# A minibinder against a helical site on a DUF4351 protein

A tyrosine at the end of a helix is the most distinctive residue of this site, where it borders a stretch of nonpolar side chains. The target is a DUF4351 domain-containing protein from Cyanophyceae, possibly represented by a single domain. All structures and binding effects described here are computed rather than measured.

Target sequence: MNIAPSERPRVKSECLRLLATLRLDPARMKMISGFVDTYLKLNAAEQEIFKTEIAKFEPVKQEVVMKIVTSWQLEGKQEIIIRQLNRKVGAIAPELQEQILQLPNTQLEDLGEALLDFNSQEDLVNWLQGV

Starting minibinder sequence: SGPPDRVFELADKFSAELVRRVGNPSPAVQKVIKAISLFIALFAAPDDGDSDDPSAEVSEELFDELEELVKDNPKAQKYFEKFKEILQ

Predicted structure:
């Protein structure tokens, strides 16, 4: 492994720190931070360094950056779960897909486990209605 | 000059700040910094000129430079192309 594990996470953290200073509206923040995340994918070791770098930021900037990181994590889970659901129960109606995108993180994780037992879209509908 | 020169100036400013904060970045990291800095400058900078300014020639120059910088990362290219379409 010839690439220093600290370079990518350091660049990524400093890019987000810079974005936090620009007072961007939410749509521009999502677009630009999405480009950063796509360009700088981190492995597990790099992710730990990245978290350490963010923890050193000024409190206000740390809060802004953590909202971005949390949104990336949620979007990733949503994408995987929707892909898995499509394979388990077929094409998901747009309104059901929208309901899934609105689930909080813990319910989304629960869905990720429950879908392993789904055999039809009706099982998804019942799960979303139940509790 | 015009809006495109301001974008390049802003991109240079972002790049210099990132290089300073990273500290002696490798050539590969310098390329990443440059691509990200140009993307930030292109899409975050407020448009303080004419909103209908047909700077397509200069905008294409900026997009061409950014496209060259990200050519080695297919996922970044897809993301870039998606946002080019939104800005059309």
């Amino acid at each position: 492994m010839n690439i220093a594990p600290s370079e990518r996470p350091r660049v990524k953290s400093e890019c987000l720190r810079l974005l936090a200073t620009l007072r961007l509206d939410p749509a521009r923040m999502k677009m630009i931070s999405g480009f950063v995340d796509t360009y700088l994918k981190l492995n597990a070791a790099e992710q730990e360094i990245f978290k350490t770098e963010i923890a050193k930021f000024e409190p206000v900037k740390q809060e802004v950056v953590m909202k971005i990181v949390t949104s990336w994590q949620l979007e990733g889970k949503q994408e995987i779960i929707i892909r898995q659901l499509n394979r388990k129960v077929g094409a998901i109606a747009p309104e059901l897909q929208e309901q899934i995108l609105q689930l909080p993180n813990t319910q989304l994780e629960d869905l990720g486990e429950a879908l392993l037992d789904f055999n039809s879209q009706e099982d998804l509908v019942n799960w979303l209605q139940g509790v | 000059s015009g809006p495109p020169d301001r974008v390049f100036e802003l991109a240079d400013k972002f790049s210099a700040e990132l290089v300073r904060r990273v500290g002696n970045p490798s050539p590969a990291v310098q390329k990443v910094i440059k691509a990200i800095s140009l993307f930030i400058a292109l899409f975050a900078a407020p448009d303080d000129g004419d909103s209908d300014d047909p700077s397509a020639e200069v905008s294409e120059e900026l997009f061409d430079e950014l496209e060259e910088l990200v050519k080695d990362n297919p996922k970044a290219q897809k993301y870039f192309e998606k946002f080019k379409e939104i800005l059309q």

Binder helix 1 lies along the target from Arg10 to Leu22, helix 2 crosses the nonpolar stretch, and helices 3 and 4 flank target Phe35 and Tyr39. Each mutant is built from, and compared with, the baseline, meaning the best design so far.

## Helices 2 and 4 on the nonpolar face

As a variant of the baseline, V32M/F43Q/Y79H is a weaker predicted binder. In binder helix 2, Met32 adds target Ile3 to its contacts, while Gln43 leaves target Met31 and bonds through its backbone to Arg28. In helix 4, His79 loses the tyrosine's hydrogen bond to the target Met31 backbone and its packing on Thr38. Reduced nonpolar cover of Met31 may contribute.

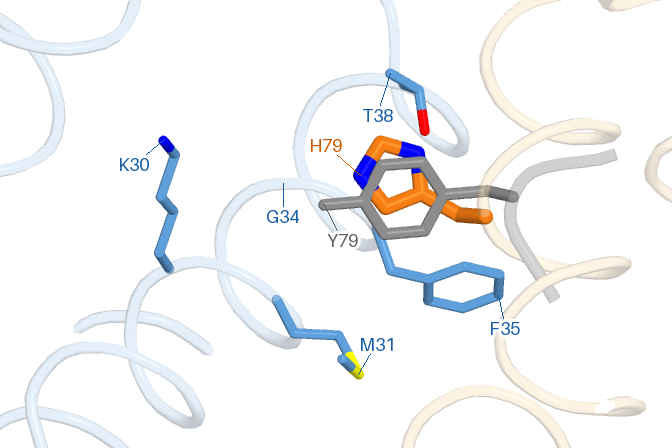
Y79H beside target Met31, Gly34, Phe35 and Thr38, with the old side chain gray, the new one orange and target residues blue. Only one of the repeated predictions is pictured each time, with dashes for its possible hydrogen bonds; the text goes by what most predictions agree on, which may be fewer bonds.

Following I40M/F43M/D47Q, all in helix 2, predicted binding is enhanced. Binder Met40 exchanges target Leu19 for Leu18, Leu22 and Ile32, and binder Met43 keeps target Met31 and Ile32 while adding Arg28. Position 47 has no persistent contact before or after. Flexible, unbranched methionines plausibly fit this uneven surface well, although no mutation is tested alone. This mutant becomes the baseline.

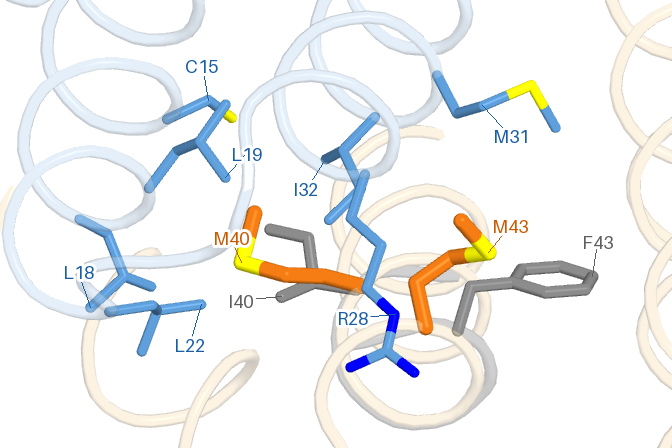
I40M and F43M among target Leu18, Leu19, Leu22, Arg28, Met31 and Ile32.

In the V29I/V32A/A44Q mutant, modelled recognition of the target is about equal to that of the baseline, which is retained. Along binder helix 2, Ile29 meets target Glu7 and Val11 as valine does, Ala32 gives up target Leu40, and Gln44 only grazes target Leu22 and Leu24. These peripheral contacts appear forgiving.

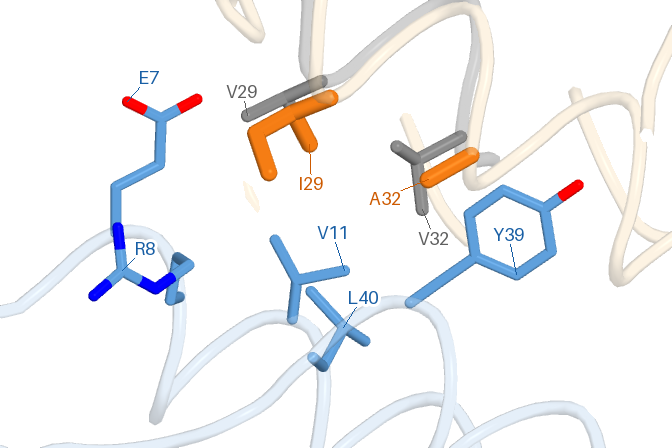
V29I and V32A near target Glu7, Val11, Tyr39 and Leu40.

With V29A/F39L/Y79K in place, the binder is predicted to roughly match the baseline, so nothing is carried forward. Binder Ala29 shifts from target Glu7 and Val11 to Ile3, and binder Leu39 keeps target Ile32 and Phe35 but loses Met31. Lys79 retains only target Thr38. The tyrosine's broad packing therefore seems dispensable here, which cautions against blaming Y79H alone for the earlier result.

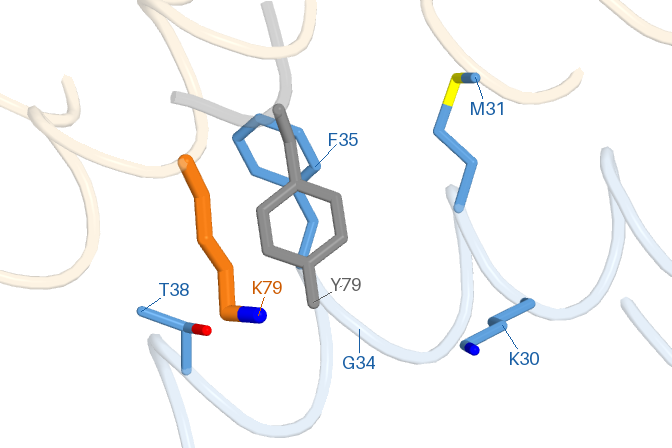
Y79K beside target Met31, Gly34, Phe35 and Thr38.

## Around target Leu18 and Leu22

Between the baseline and L18Q/V22E/M40F, the better predicted binder is the baseline, by far. In binder helix 1, Gln18 abandons the leucine's packing on target Glu14, Cys15 and Leu18. Glu22 trades target Val11 for a salt bridge with Arg10, but sits near the like-charged Glu7. Binder Phe40 gains target Leu19 and loses Ile32. The salt bridge probably cannot repay the lost nonpolar packing.

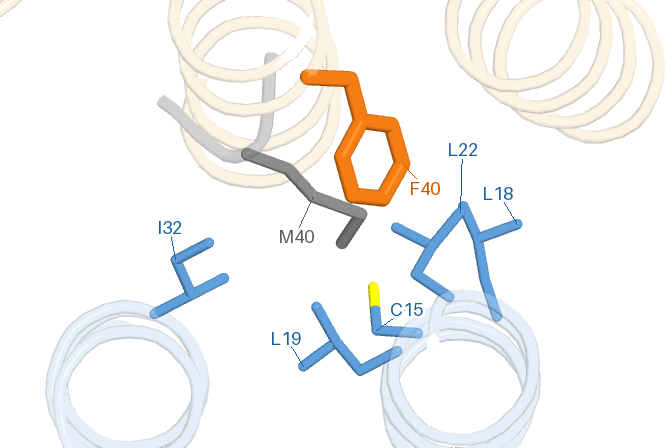
M40F among target Cys15, Leu18, Leu19, Leu22 and Ile32.

Introducing F14Y/A44W/N73V gives a weaker predicted binder. Tyr14 in binder helix 1 keeps target Leu18 and Leu22, and Trp44 adds target Leu22 to Leu24. In the loop before helix 4, Val73 still touches target Tyr39 but cannot make the asparagine's hydrogen bond to the Thr38 backbone. That loss, or a hydroxyl placed near leucines, may outweigh the added packing.

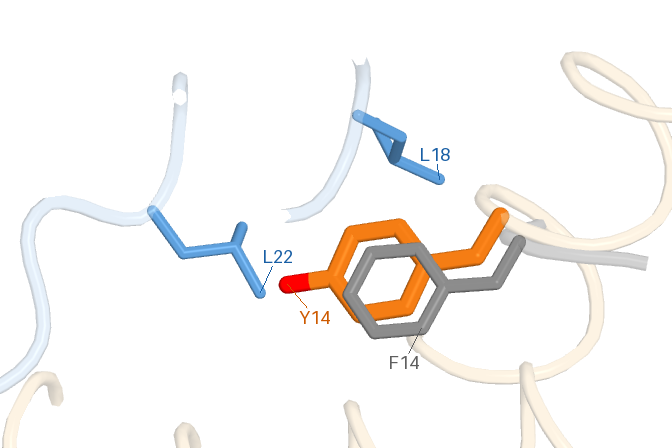
F14Y against target Leu18 and Leu22.

## Around target Phe35

As a variant of the baseline, F39I/M43I/A76G is expected to bind far more weakly. Binder Ile39 keeps only target Phe35, and Ile43 also loses target Met31. Gly76 in helix 4 scarcely reaches target Phe35 and Tyr39, on which the alanine rests. Leucine is tolerated at position 39, so branching near the backbone may be unsuitable there; glycine could also loosen its helix.

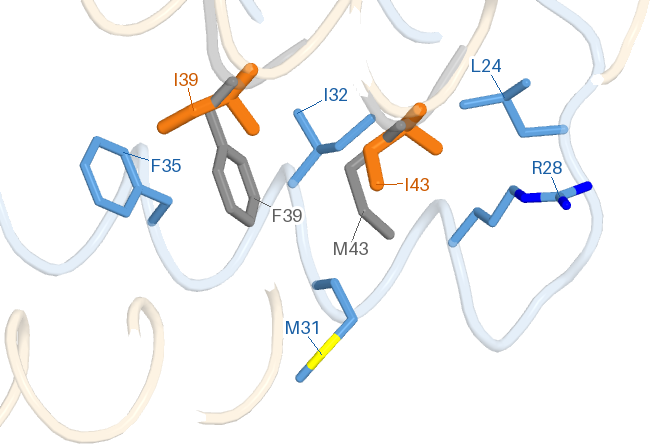
F39I and M43I facing target Arg28, Met31, Ile32 and Phe35.

Following I36F/M40F/N73Y, predicted binding is greatly reduced. Binder Phe36, in mid helix 2, adds target Tyr39 and Leu40 to Cys15, Phe35 and Val36. Phe40 loses target Leu22 while gaining Cys15 and Val36, and Tyr73 forfeits the bond to the target Thr38 backbone. Wider contact need not mean better fit: neighbouring rigid rings may crowd the centre.

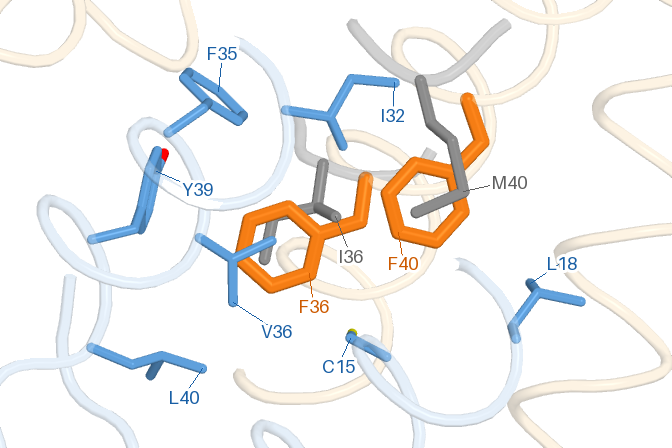
I36F and M40F among target Cys15, Leu18, Ile32, Phe35, Val36 and Tyr39.

In the L18Y/I36V/L66E mutant, modelled recognition is far poorer than in the baseline. Binder Tyr18 moves off target Cys15 and Leu18 toward Val11, while Val36 keeps the isoleucine's partners with a shorter side chain. Glu66 in helix 3 loses a marginal touch on target Phe35. Helix 1 may be displaced, since binder Phe14 also leaves target Leu18.

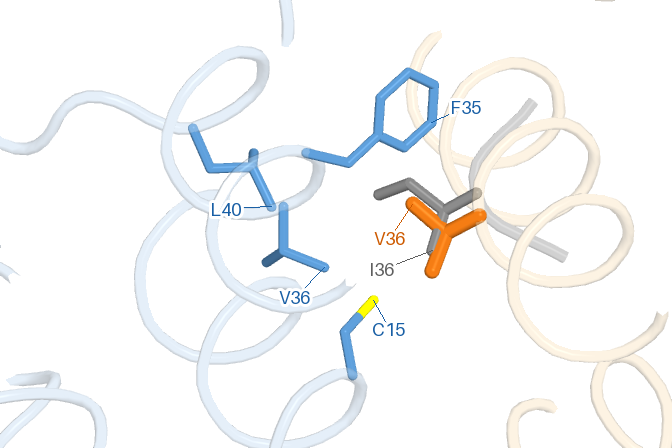
I36V near target Cys15, Phe35, Val36 and Leu40.

## The charged edge

With R21E/A35L/I86M in place, the binder is predicted to underperform the baseline. In binder helix 1, Glu21 replaces a salt bridge to target Glu14 with a like-charge pairing, although it relieves one with Arg17. Binder Leu35 packs on target Phe35 and Tyr39, and Met86 in helix 4 settles on target Met31. The charge reversal is a plausible cause, though binder Leu69 also loses its backbone bond to target Tyr39.

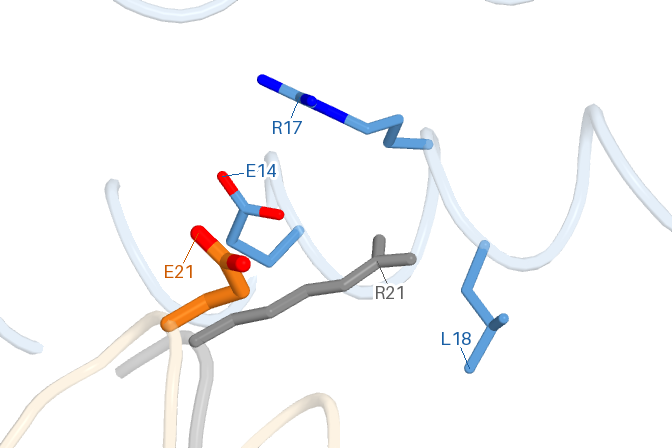
R21E beside target Glu14, Arg17 and Leu18.

Between the baseline and R21I/P25R/K82D, the computation strongly favors the baseline. Binder Ile21 keeps the backbone bond to target Arg10 but cannot pair ionically with Glu14. Arg25, in the following loop, finds no stable partner, and Asp82 in helix 4 leaves target Met31. Binder Ser26 also loses its backbone bond to target Glu7, perhaps because removing proline relaxes the loop.

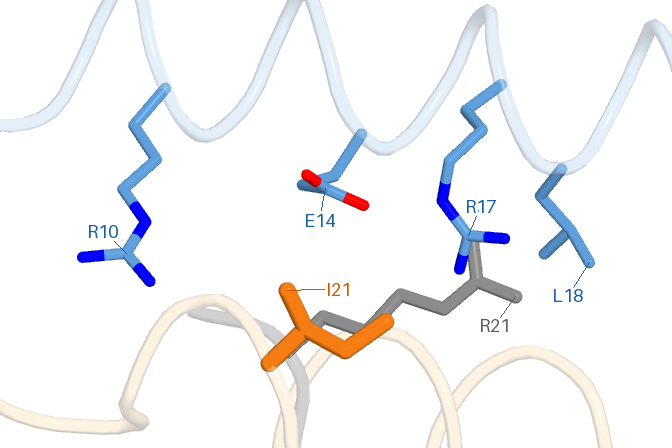
R21I beside target Arg10, Glu14, Arg17 and Leu18.

## The rim of the interface

Introducing V29A/V32A/I33L leaves predicted binding about the same, and the baseline stands. Early in binder helix 2, Ala29 largely withdraws from target Glu7 and Val11, while Leu33 packs more closely on Val11. Ala32 exchanges target Leu40 for Ile3. Neighbouring side chains may be able to share the covering of Val11.

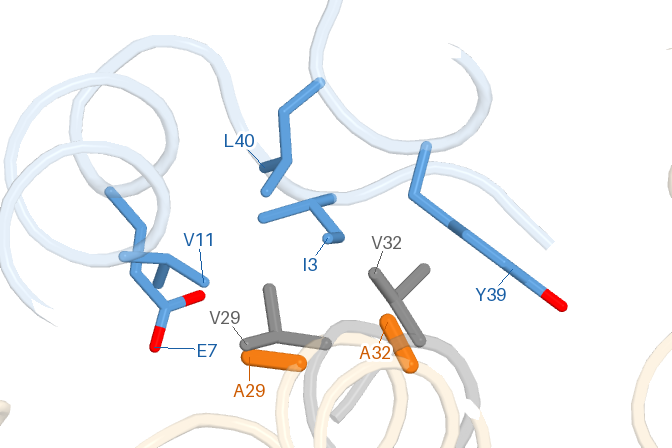
V29A and V32A near target Ile3, Glu7, Val11, Tyr39 and Leu40.

As a variant of the baseline, P25K/N73L/F83Y is a weaker predicted binder. Binder Lys25, like proline, only brushes target Glu7, and neighbouring Ser26 loses its hydrogen bonds to that residue. Leu73 keeps target Tyr39 but lacks the bond to the Thr38 backbone. Tyr83 in helix 4 packs more closely on target Met31, which apparently does not compensate for the lost polar anchors.

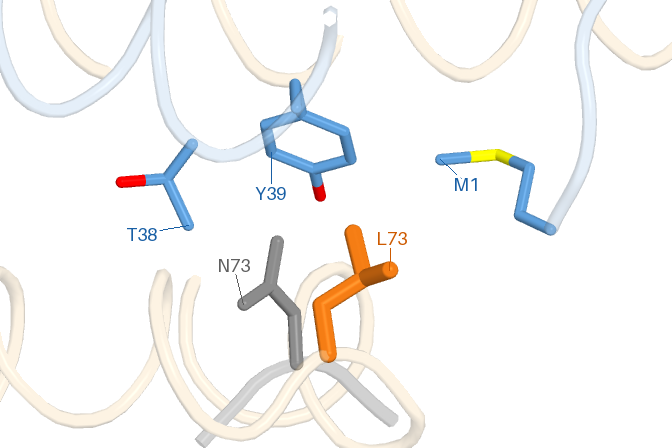
N73L near target Thr38 and Tyr39.

Following V29I/A56L/F83I, predicted binding is enhanced, and this mutant becomes the baseline. Binder Ile29 keeps target Glu7 and Val11, Leu56 lies in a loop without steady target contact, and Ile83 grazes target Met31 as phenylalanine does. The contacts do not explain the gain, and V29I also occurs in an earlier neutral mutant.

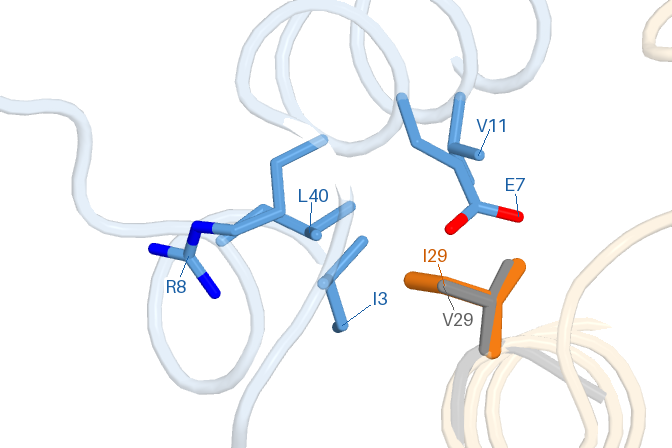
V29I near target Ile3, Glu7, Arg8 and Val11.

## The nonpolar centre

In the E17Y/I36R/F39W mutant, modelled recognition is far poorer than in the baseline. No reliable pose emerges, so new contacts cannot be assigned. In the baseline, binder Glu17 in helix 1 merely brushes target Leu18, whereas Ile36 and Phe39 pack around target Phe35. Burying a charge beside an enlarged ring could plausibly disrupt that fit.

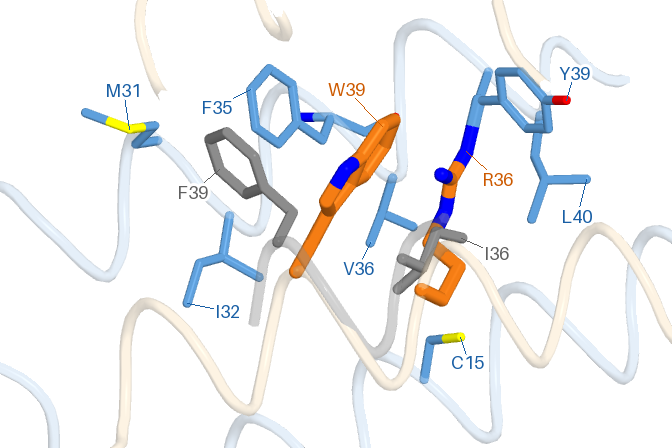
I36R and F39W with target Cys15, Met31, Ile32, Phe35 and Val36.

With F14R/M40L/K75R in place, the binder is predicted to fall far short of the baseline. Binder Arg14 keeps target Leu18 but loses Leu22. Leu40 preserves the methionine's partners, and Arg75 in helix 4, like lysine, lies on target Thr38 near the like-charged Lys41. Suspicion falls mainly on the charge brought against the target's leucines, although it is not tested alone.

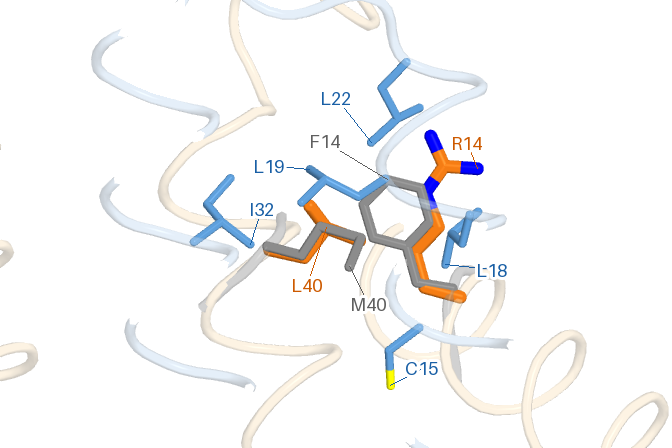
F14R and M40L near target Cys15, Leu18, Leu19, Leu22 and Ile32.

## The assembled interface

The best design carries I40M/F43M/D47Q and V29I/A56L/F83I. It is predicted to bind far better than the starting design, with a confidently modelled interface in which binder Gln47 now packs on target Leu24 and hydrogen-bonds to Asp25.

Final sequence: SGPPDRVFELADKFSAELVRRVGNPSPAIQKVIKAISLFMALMAAPQDGDSDDPSLEVSEELFDELEELVKDNPKAQKYFEKIKEILQ

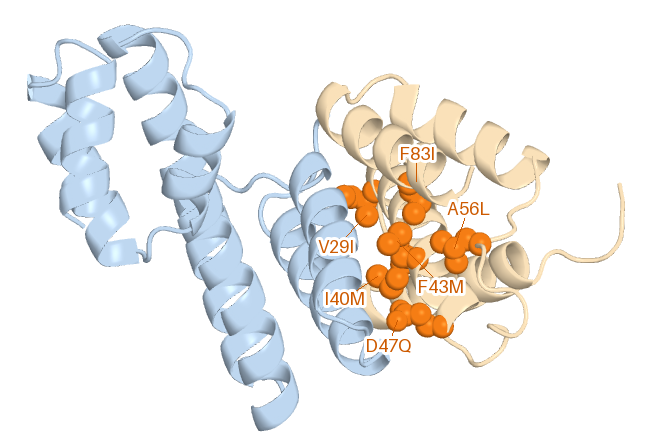
The final complex, with the target pale blue, the binder pale orange and side chains that differ from the start as orange spheres.

Because the mutations come in groups, preferences at individual positions remain inferences. The predictions favor a nonpolar core on the binder: Phe14 and Leu18 against target Leu18 and its neighbours, Ile36 and phenylalanine or leucine at 39 against target Phe35, and flexible methionines at 40 and 43 across target Leu22, Met31 and Ile32. Around this core, they favor binder Arg21 paired with target Glu14, Pro25 and Ser26 beside target Glu7, Asn73 bonded to the target Thr38 backbone, and Ala76 against target Tyr39. Binder positions 29, 32 and 79 tolerate some variation.

The predictions argue against charged or polar groups in the core, aromatic rings at binder positions 18, 36 and 40, isoleucines at 39 and 43 together, and trading the rim's hydrogen bonds or salt bridge for extra bulk.